Interviewer: A tryptophan sits next to last in the target, BH1601, ringed by both chains of an antibody Fv.

The target is: MGQVQATTELFQWLNEQTDLTSYQIDLVDGFVFMLKKIKHHGHIRLTAPDTIHPRFWKCHDRTFGYRLMKGNRRRPAHLYKFYFDVAKVEGLLHIHKQSVSLSDKGFQFLTYSKEIQLDRLCHHIWM

The starting design is: VH: EVQLVQSGAEVKKPGASVKVSCKASGYDFITSNIHWVRQAPGQGLEWIGGILLALNMAKYRQKFQGRVTMTADTSTSTVYMELSSLRSEDTAVYYCARQDLGISSSGLIRGFDVWGQGTLVTVSS VL: DVQVTQSPSSLSASVGDRVTITCRSSQSLLYSNVKSLLSWYLHKPGKAPQLLIYEASKRASGVPDRFSGSGSGTDFTLTISSLQPEDFATYYCMQSYGGLRTFGQGTKVEIK

Here is the predicted structure of the unmutated complex.
Amino acid sequence: MGQVQATTELFQWLNEQTDLTSYQIDLVDGFVFMLKKIKHHGHIRLTAPDTIHPRFWKCHDRTFGYRLMKGNRRRPAHLYKFYFDVAKVEGLLHIHKQSVSLSDKGFQFLTYSKEIQLDRLCHHIWM
Amino acid sequence: EVQLVQSGAEVKKPGASVKVSCKASGYDFITSNIHWVRQAPGQGLEWIGGILLALNMAKYRQKFQGRVTMTADTSTSTVYMELSSLRSEDTAVYYCARQDLGISSSGLIRGFDVWGQGTLVTVSS
Amino acid sequence: DVQVTQSPSSLSASVGDRVTITCRSSQSLLYSNVKSLLSWYLHKPGKAPQLLIYEASKRASGVPDRFSGSGSGTDFTLTISSLQPEDFATYYCMQSYGGLRTFGQGTKVEIK
């Protein structure tokens, strides 16, 4: 199992958002969107250990109006690294040699309320 | 240099409330969680709760749920702990403490590395 | 709630002695199968507590080499290899697994 990596850049980015309630909703909605995309496609390609192909995250940027994957960035931005790490530690993903898919716990997580989902995410910052 | 500076001692009657402040300086305030820990006379350390500053979310030990509120003012880098319906057993020294969320190979799992000087709260008739 | 229990409750020692204090958790504190979420603190009357060890074995900044932590999962030890005059204090372990924090009851280290 890996560890959840949360960086100073992530916390600075969160603080730059203008509405705290909107932060909490956007944080959860982005995480859930990642899981729903993996569920929809069945398998998502990895380009390196624990590293989803950059095109996946560029789609996230477009959906949420972010510019976190600007340029030809190959490594996931701070938020996307955090999302993947949490999903891995929570057991929401099956990680294969060259792909990831949603686990049974991942399917179950999608049925939880936003309040429970938020608590699970924040737990990894809290600890 | 990193500091947490707390408000001064308080004397309260049973049933009153107390609000203790904790002002942080010398670091990027929102890259931390702030926790509150107390020590009653002759007793050990007791965790009360804490606040995740980046998301303005607080967690409390069940024993204090309903009597404690933790808030923050990011413009002044200050955290507040308010404890209501005070009893004589709430007499204690109250500390704020920082959980640093800075970058390391270990991630977010540092202990409470910086502490305030403590605030004595006395609850007496 | 995760409970942690320290042993002994107190001890007497002389300067230069090797001191060991144990902390036992009611459940595993192992996070991600790699890190045990246990920390150790030193506390003197009239002063704020001081972090000594985090993640069971990592020494905090500025803490002398004579302090070391060991253990994983449920059983943990703080060792002071050669006790100094400034080390007479009460020591606490704290677990941070599961989002809540729990201190041990403390171990008072007194001069013999």

How should I read its variants?

Designer: Every structure and every effect on binding here is a computer prediction, not a measurement. HC and LC mark the antibody's heavy and light chains, each numbered sequentially; unprefixed residues are the target's. Each round is compared with the baseline, the best design so far.

Interviewer: In CDR-L1, LC Tyr31 hydrogen-bonds to His124 and lies against Val89 and Met127, while LC Asn33 grazes Met1. Does LC Y31L/N33Y make the association less stable?

Designer: Yes, far less stable in the prediction, with no reliable pose. Losing the tyrosine's ring and hydroxyl is a plausible cause, though neither edit is isolated.

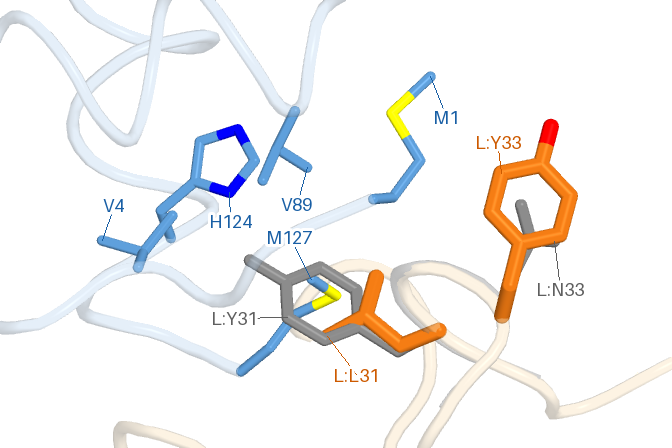
LC Y31L/N33Y overlaid on the baseline pose, with old side chains gray, new ones orange, and target residues including Val89, His124 and Met127 blue. These views use one predicted model apiece and draw its polar contacts as dashes; the description keeps to bonds found in a majority of the models.

Interviewer: HC Thr31, in CDR-H1, touches Thr8 and Phe11. Should HC T31Y bind worse than the baseline?

Designer: Yes, it is predicted to bind worse. Its placement is uncertain, but tyrosine may be too bulky beside this helix.

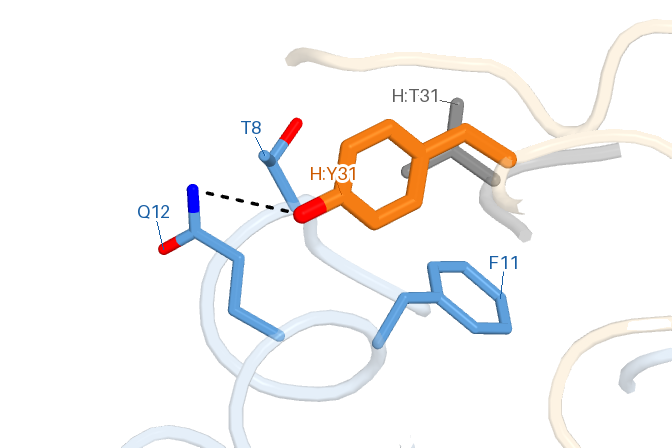
HC T31Y beside Thr8, Phe11 and Gln12.

Interviewer: HC Gly102 in CDR-H3 brushes Thr8, and the backbone of LC Gly99 in CDR-L3 hydrogen-bonds to Trp126. Is HC G102V/LC G99P likely to make the binder stickier?

Designer: Yes, it is modelled as far stickier and becomes the baseline. The valine meets Phe11, and the proline rests against His123 and Trp126. Both probably add nonpolar contact and stiffen their loops, but their shares cannot be separated.

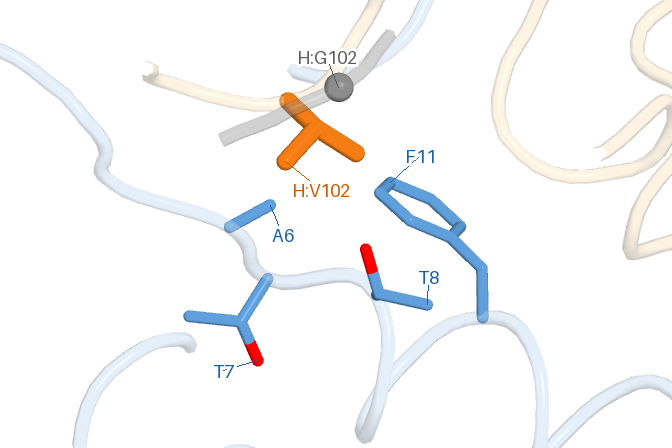
HC G102V near Thr7, Thr8 and Phe11.

Interviewer: HC Ser106, in CDR-H3, has no lasting target contact. Would HC S106D tighten or loosen the grip?

Designer: Neither, by the prediction, so the baseline stays. The aspartate also finds no steady partner, which may explain why its charge is tolerated.

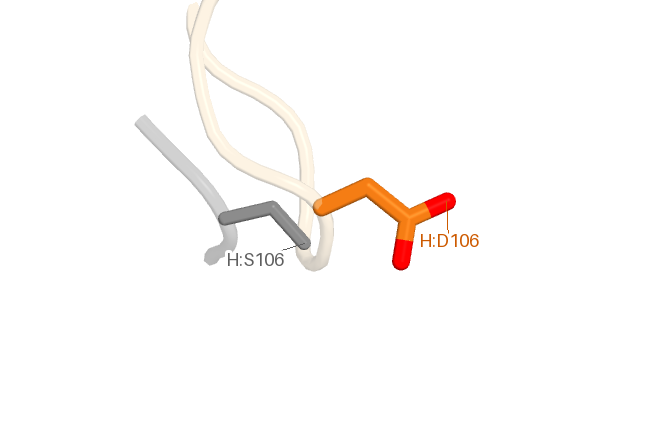
HC S106D, with no target residue close enough to draw.

Interviewer: HC Ala54 in CDR-H2 and HC Val102 both touch Phe11, and LC Leu37 in CDR-L1 touches Met127. Does HC A54S/V102G/LC L37K destabilize the association?

Designer: Yes, computed stability falls sharply, and no dependable pose emerges. All three edits reduce hydrophobic character beside nonpolar target residues, a likely shared cause.

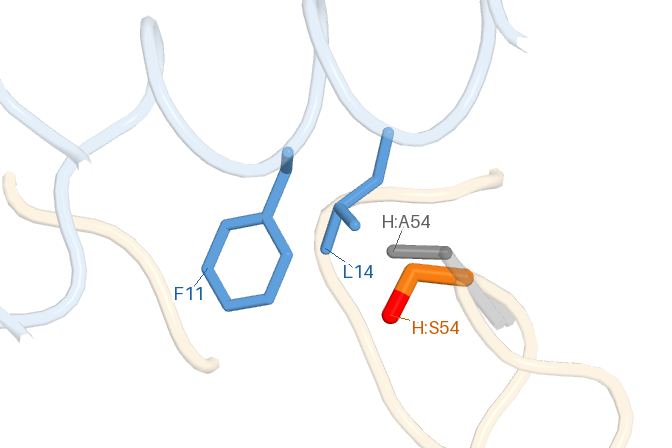
HC A54S beside Phe11 and Leu14.

Interviewer: HC Ile103, in CDR-H3, leans on Gln5. Should HC I103R bind worse?

Designer: No, it is expected to bind better and is carried forward. Its backbone pairs with that of Ala6, and it hydrogen-bonds to the backbones of His124 and Ile125. Arginine's length and hydrogen-bond donors probably suit the carbonyls exposed at that helix's end.

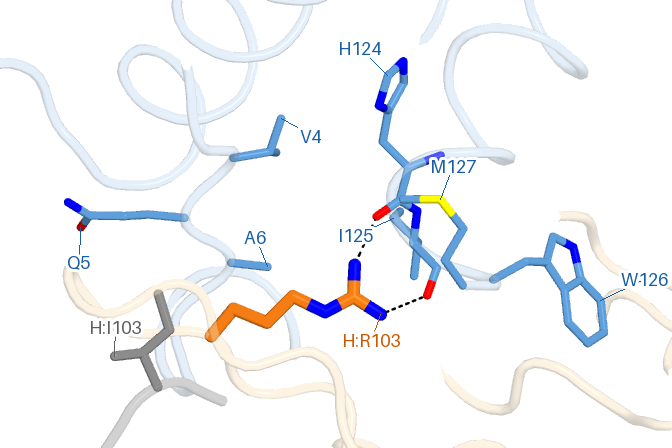
HC I103R with Gln5, Ala6, His124 and Ile125.

Interviewer: With HC Arg103 making those bonds and HC Thr31 against Thr8 and Phe11, is HC T31D/R103V likely to be stickier?

Designer: No, it is predicted to be far less sticky. The aspartate hydrogen-bonds to Thr8 but leaves Phe11, and the valine only skims Ala6. Lost packing and lost arginine bonds could both contribute.

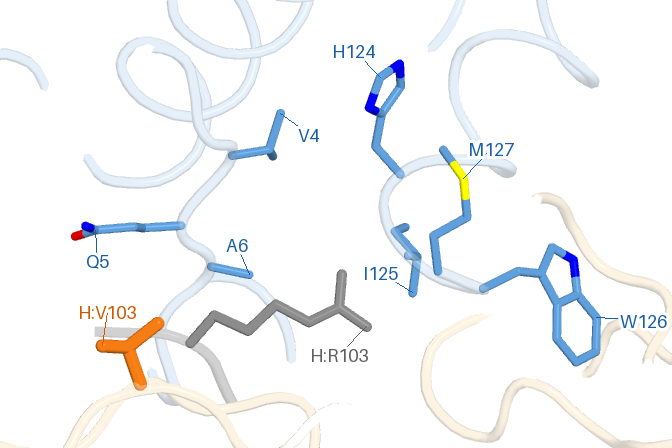
HC R103V with Ala6, His124 and Ile125.

Interviewer: HC Asn33 in CDR-H1 lies against Trp126 and bonds to its backbone, HC Leu101 in CDR-H3 touches Phe11, and LC Ser96 in CDR-L3 grazes Met127. Would HC N33D/L101I/LC S96T tighten or loosen the grip?

Designer: Loosen it greatly, in the model. The isoleucine reaches Phe11 and Ile125 and the threonine still grazes Met127, but the aspartate nearly loses Trp126. I suspect that edit most, since aspartate cannot donate a hydrogen bond to a carbonyl as asparagine can.

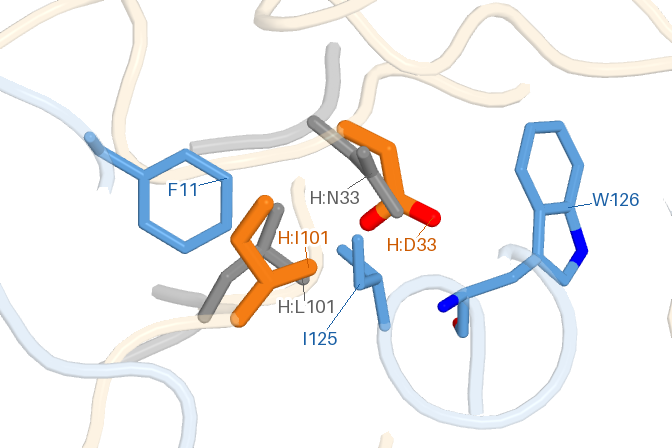
HC N33D/L101I with Phe11, Ile125 and Trp126.

Interviewer: HC Leu52 in CDR-H2 covers Ile125 and Trp126, HC Ser106 now brushes Gln3, and LC Arg101 in CDR-L3 bonds to Trp126's backbone. Does HC L52D/S106Y/LC R101L make the association less stable?

Designer: Yes, far less stable as computed, leaving no trustworthy pose. Putting charge against a hydrophobic patch while removing a hydrogen-bond donor may be responsible.

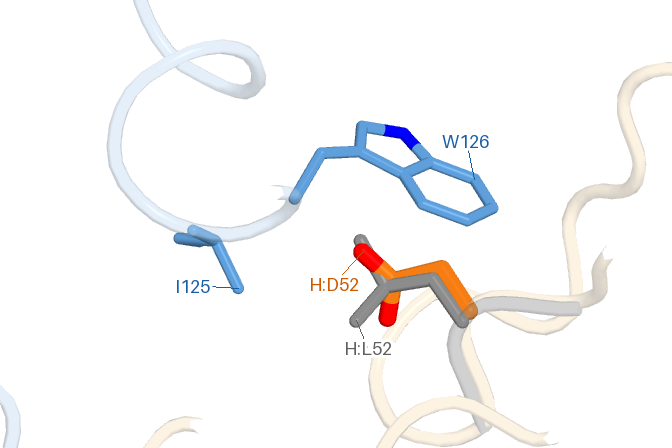
HC L52D overlaid on the baseline pose beside Ile125 and Trp126.

Interviewer: HC Met57 in CDR-H2 contacts Cys122 and Trp126, HC Leu101 contacts Phe11, and HC Val102 contacts Thr7 and Phe11. Should HC M57G/L101N/V102K bind worse?

Designer: Yes, the prediction is far worse, with an unsettled pose. Three hydrophobic side chains go at once, probably weakening packing around both aromatic target residues.

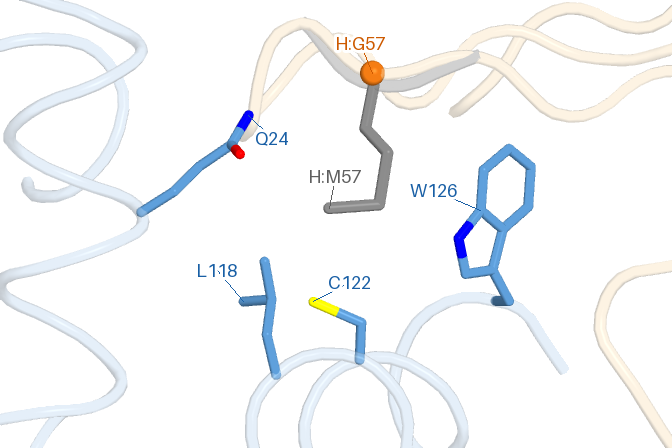
HC M57G overlaid on the baseline pose near Gln24, Leu118, Cys122 and Trp126.

Interviewer: HC Thr31 still meets Thr8 and Phe11, HC Ser104 in CDR-H3 skims Gln5, and LC Ala60 in CDR-L2 has no steady contact. Is HC T31V/S104T/LC A60L likely to be stickier?

Designer: Yes, it is modelled as stickier and becomes the baseline. The valine keeps both contacts, the other new residues have no consistent partner, and the backbones of HC Leu53 and HC Ala54 gain hydrogen bonds to Asn15. Valine is threonine-sized but nonpolar, which may suit Phe11, though no variant isolates it.

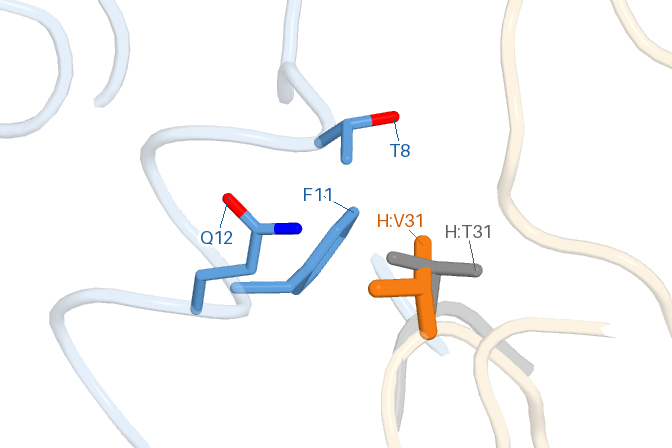
HC T31V beside Thr8, Phe11 and Gln12.

Interviewer: HC Asp28 in CDR-H1 hydrogen-bonds to Gln12. HC Leu55 in CDR-H2 nestles among Leu14, Tyr23 and Leu27, its backbone bonded to Gln24. Would HC D28Y/L55I tighten or loosen the grip?

Designer: Loosen it, the prediction says. The tyrosine trades the Gln12 bond for contact with Thr8. The isoleucine keeps Leu14 and Gln24 but loses Tyr23 and Leu27, perhaps because it branches nearer the backbone. Those backbone bonds to Asn15 disappear too.

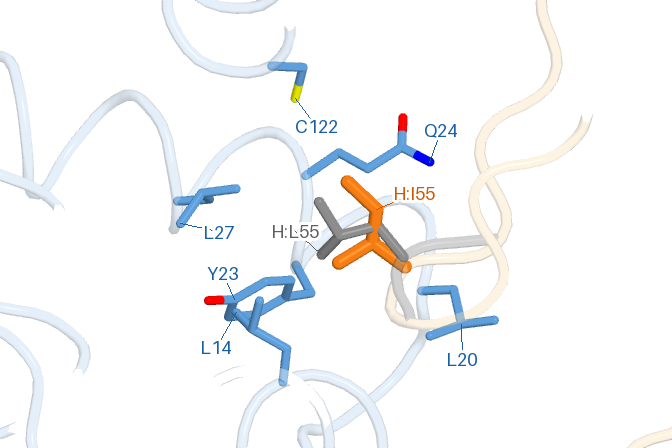
HC L55I among Leu14, Tyr23, Gln24 and Leu27.

Interviewer: The baseline keeps HC Leu55 in that pocket, LC Tyr31 on His124 and Met127, and neighbouring LC Ser32 bonded to Gly2's backbone. Does HC L55I/LC Y31F/S32M destabilize the association?

Designer: Yes, predicted stability drops steeply, without a credible pose. Both LC edits remove hydrogen-bonding hydroxyls, which may compound a poorer fit in the pocket.

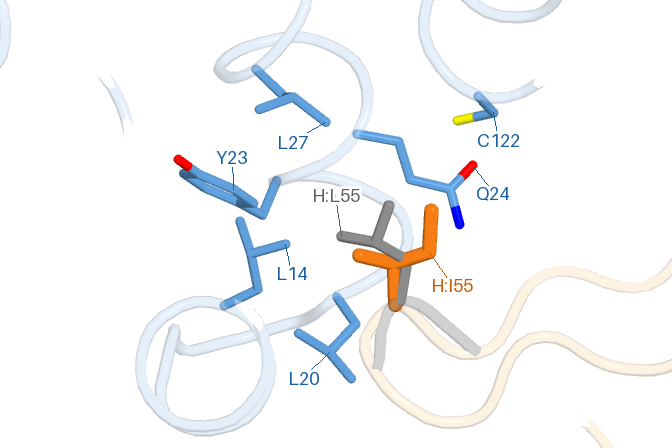
HC L55I overlaid on the baseline pose among Leu14, Tyr23, Gln24 and Leu27.

Interviewer: HC Met57 now lies against Gln24, Leu118 and Cys122. Should HC M57D bind worse?

Designer: Yes, it is expected to bind far worse. Aspartate gains a hydrogen bond to Trp126 but gives up that packing. A short, charged group probably cannot replace a flexible hydrophobic chain on this largely nonpolar surface.

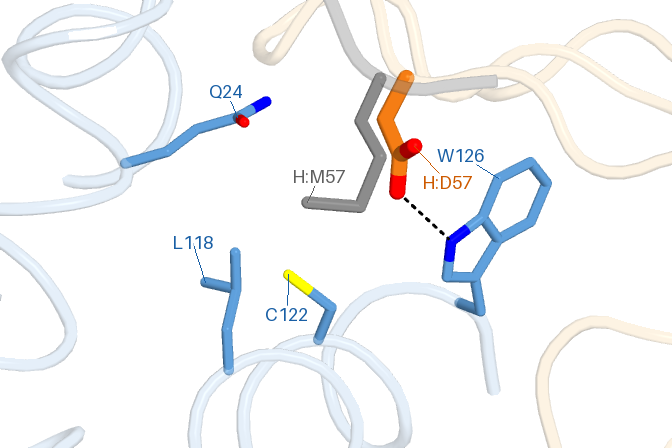
HC M57D near Gln24, Leu118, Cys122 and Trp126.

Interviewer: HC Ile30, in CDR-H1, rests on Gln12 and Asn15. Is HC I30T likely to be stickier?

Designer: No, it is computed to be less sticky. Threonine hydrogen-bonds to Asn15, but HC Leu53 and HC Ala54 lose their bonds there, and HC Asp28 loses Gln12. The added polar group seems to disturb an existing network.

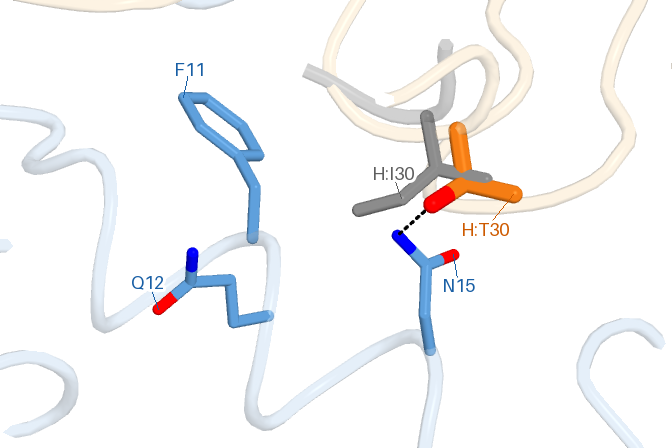
HC I30T beside Phe11, Gln12 and Asn15.

Interviewer: Which design ranks highest overall?

Designer: The one carrying HC T31V/G102V/I103R/S104T and LC A60L/G99P. It is predicted to bind far better than the start, with a confidently modelled interface.

Its sequence is: VH: EVQLVQSGAEVKKPGASVKVSCKASGYDFIVSNIHWVRQAPGQGLEWIGGILLALNMAKYRQKFQGRVTMTADTSTSTVYMELSSLRSEDTAVYYCARQDLVRTSSGLIRGFDVWGQGTLVTVSS VL: DVQVTQSPSSLSASVGDRVTITCRSSQSLLYSNVKSLLSWYLHKPGKAPQLLIYEASKRLSGVPDRFSGSGSGTDFTLTISSLQPEDFATYYCMQSYGPLRTFGQGTKVEIK

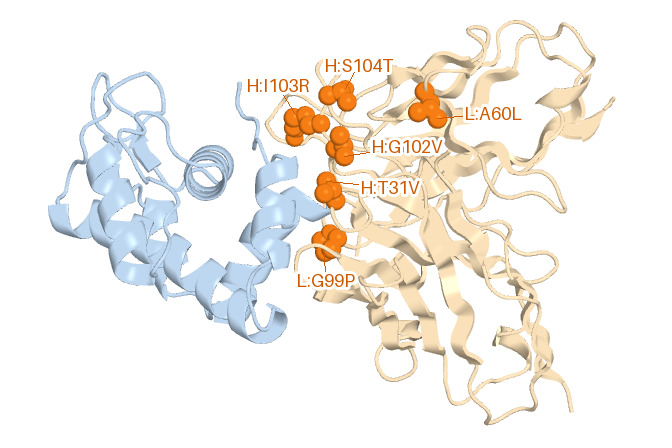
The final complex, with the target pale blue, the binder pale orange, and side chains that differ from the start as orange spheres.

Interviewer: What does this target want from a binder?

Designer: The predictions favor hydrophobic cover around Trp126 and Phe11: HC Leu52 and LC Pro99 on the first, and modestly sized HC Val31, HC Ala54 and HC Leu101 on the second. HC Leu55 fits beside Tyr23 and Leu27, HC Met57 spans Leu118 and Cys122, and LC Leu37 meets Met127.

They also favor hydrogen-bond donors around the target's C-terminus, notably HC Asn33, LC Tyr31 and LC Arg101. HC Arg103 is favored too, although in the final model it bonds to Val4's backbone instead.

Single edits support HC Ile30, HC Met57 and HC Arg103 directly; most other preferences are inferred from combined edits. The predictions argue against a bulky ring at HC position 31, charge on the hydrophobic patches, and trading good packing for a new hydrogen bond.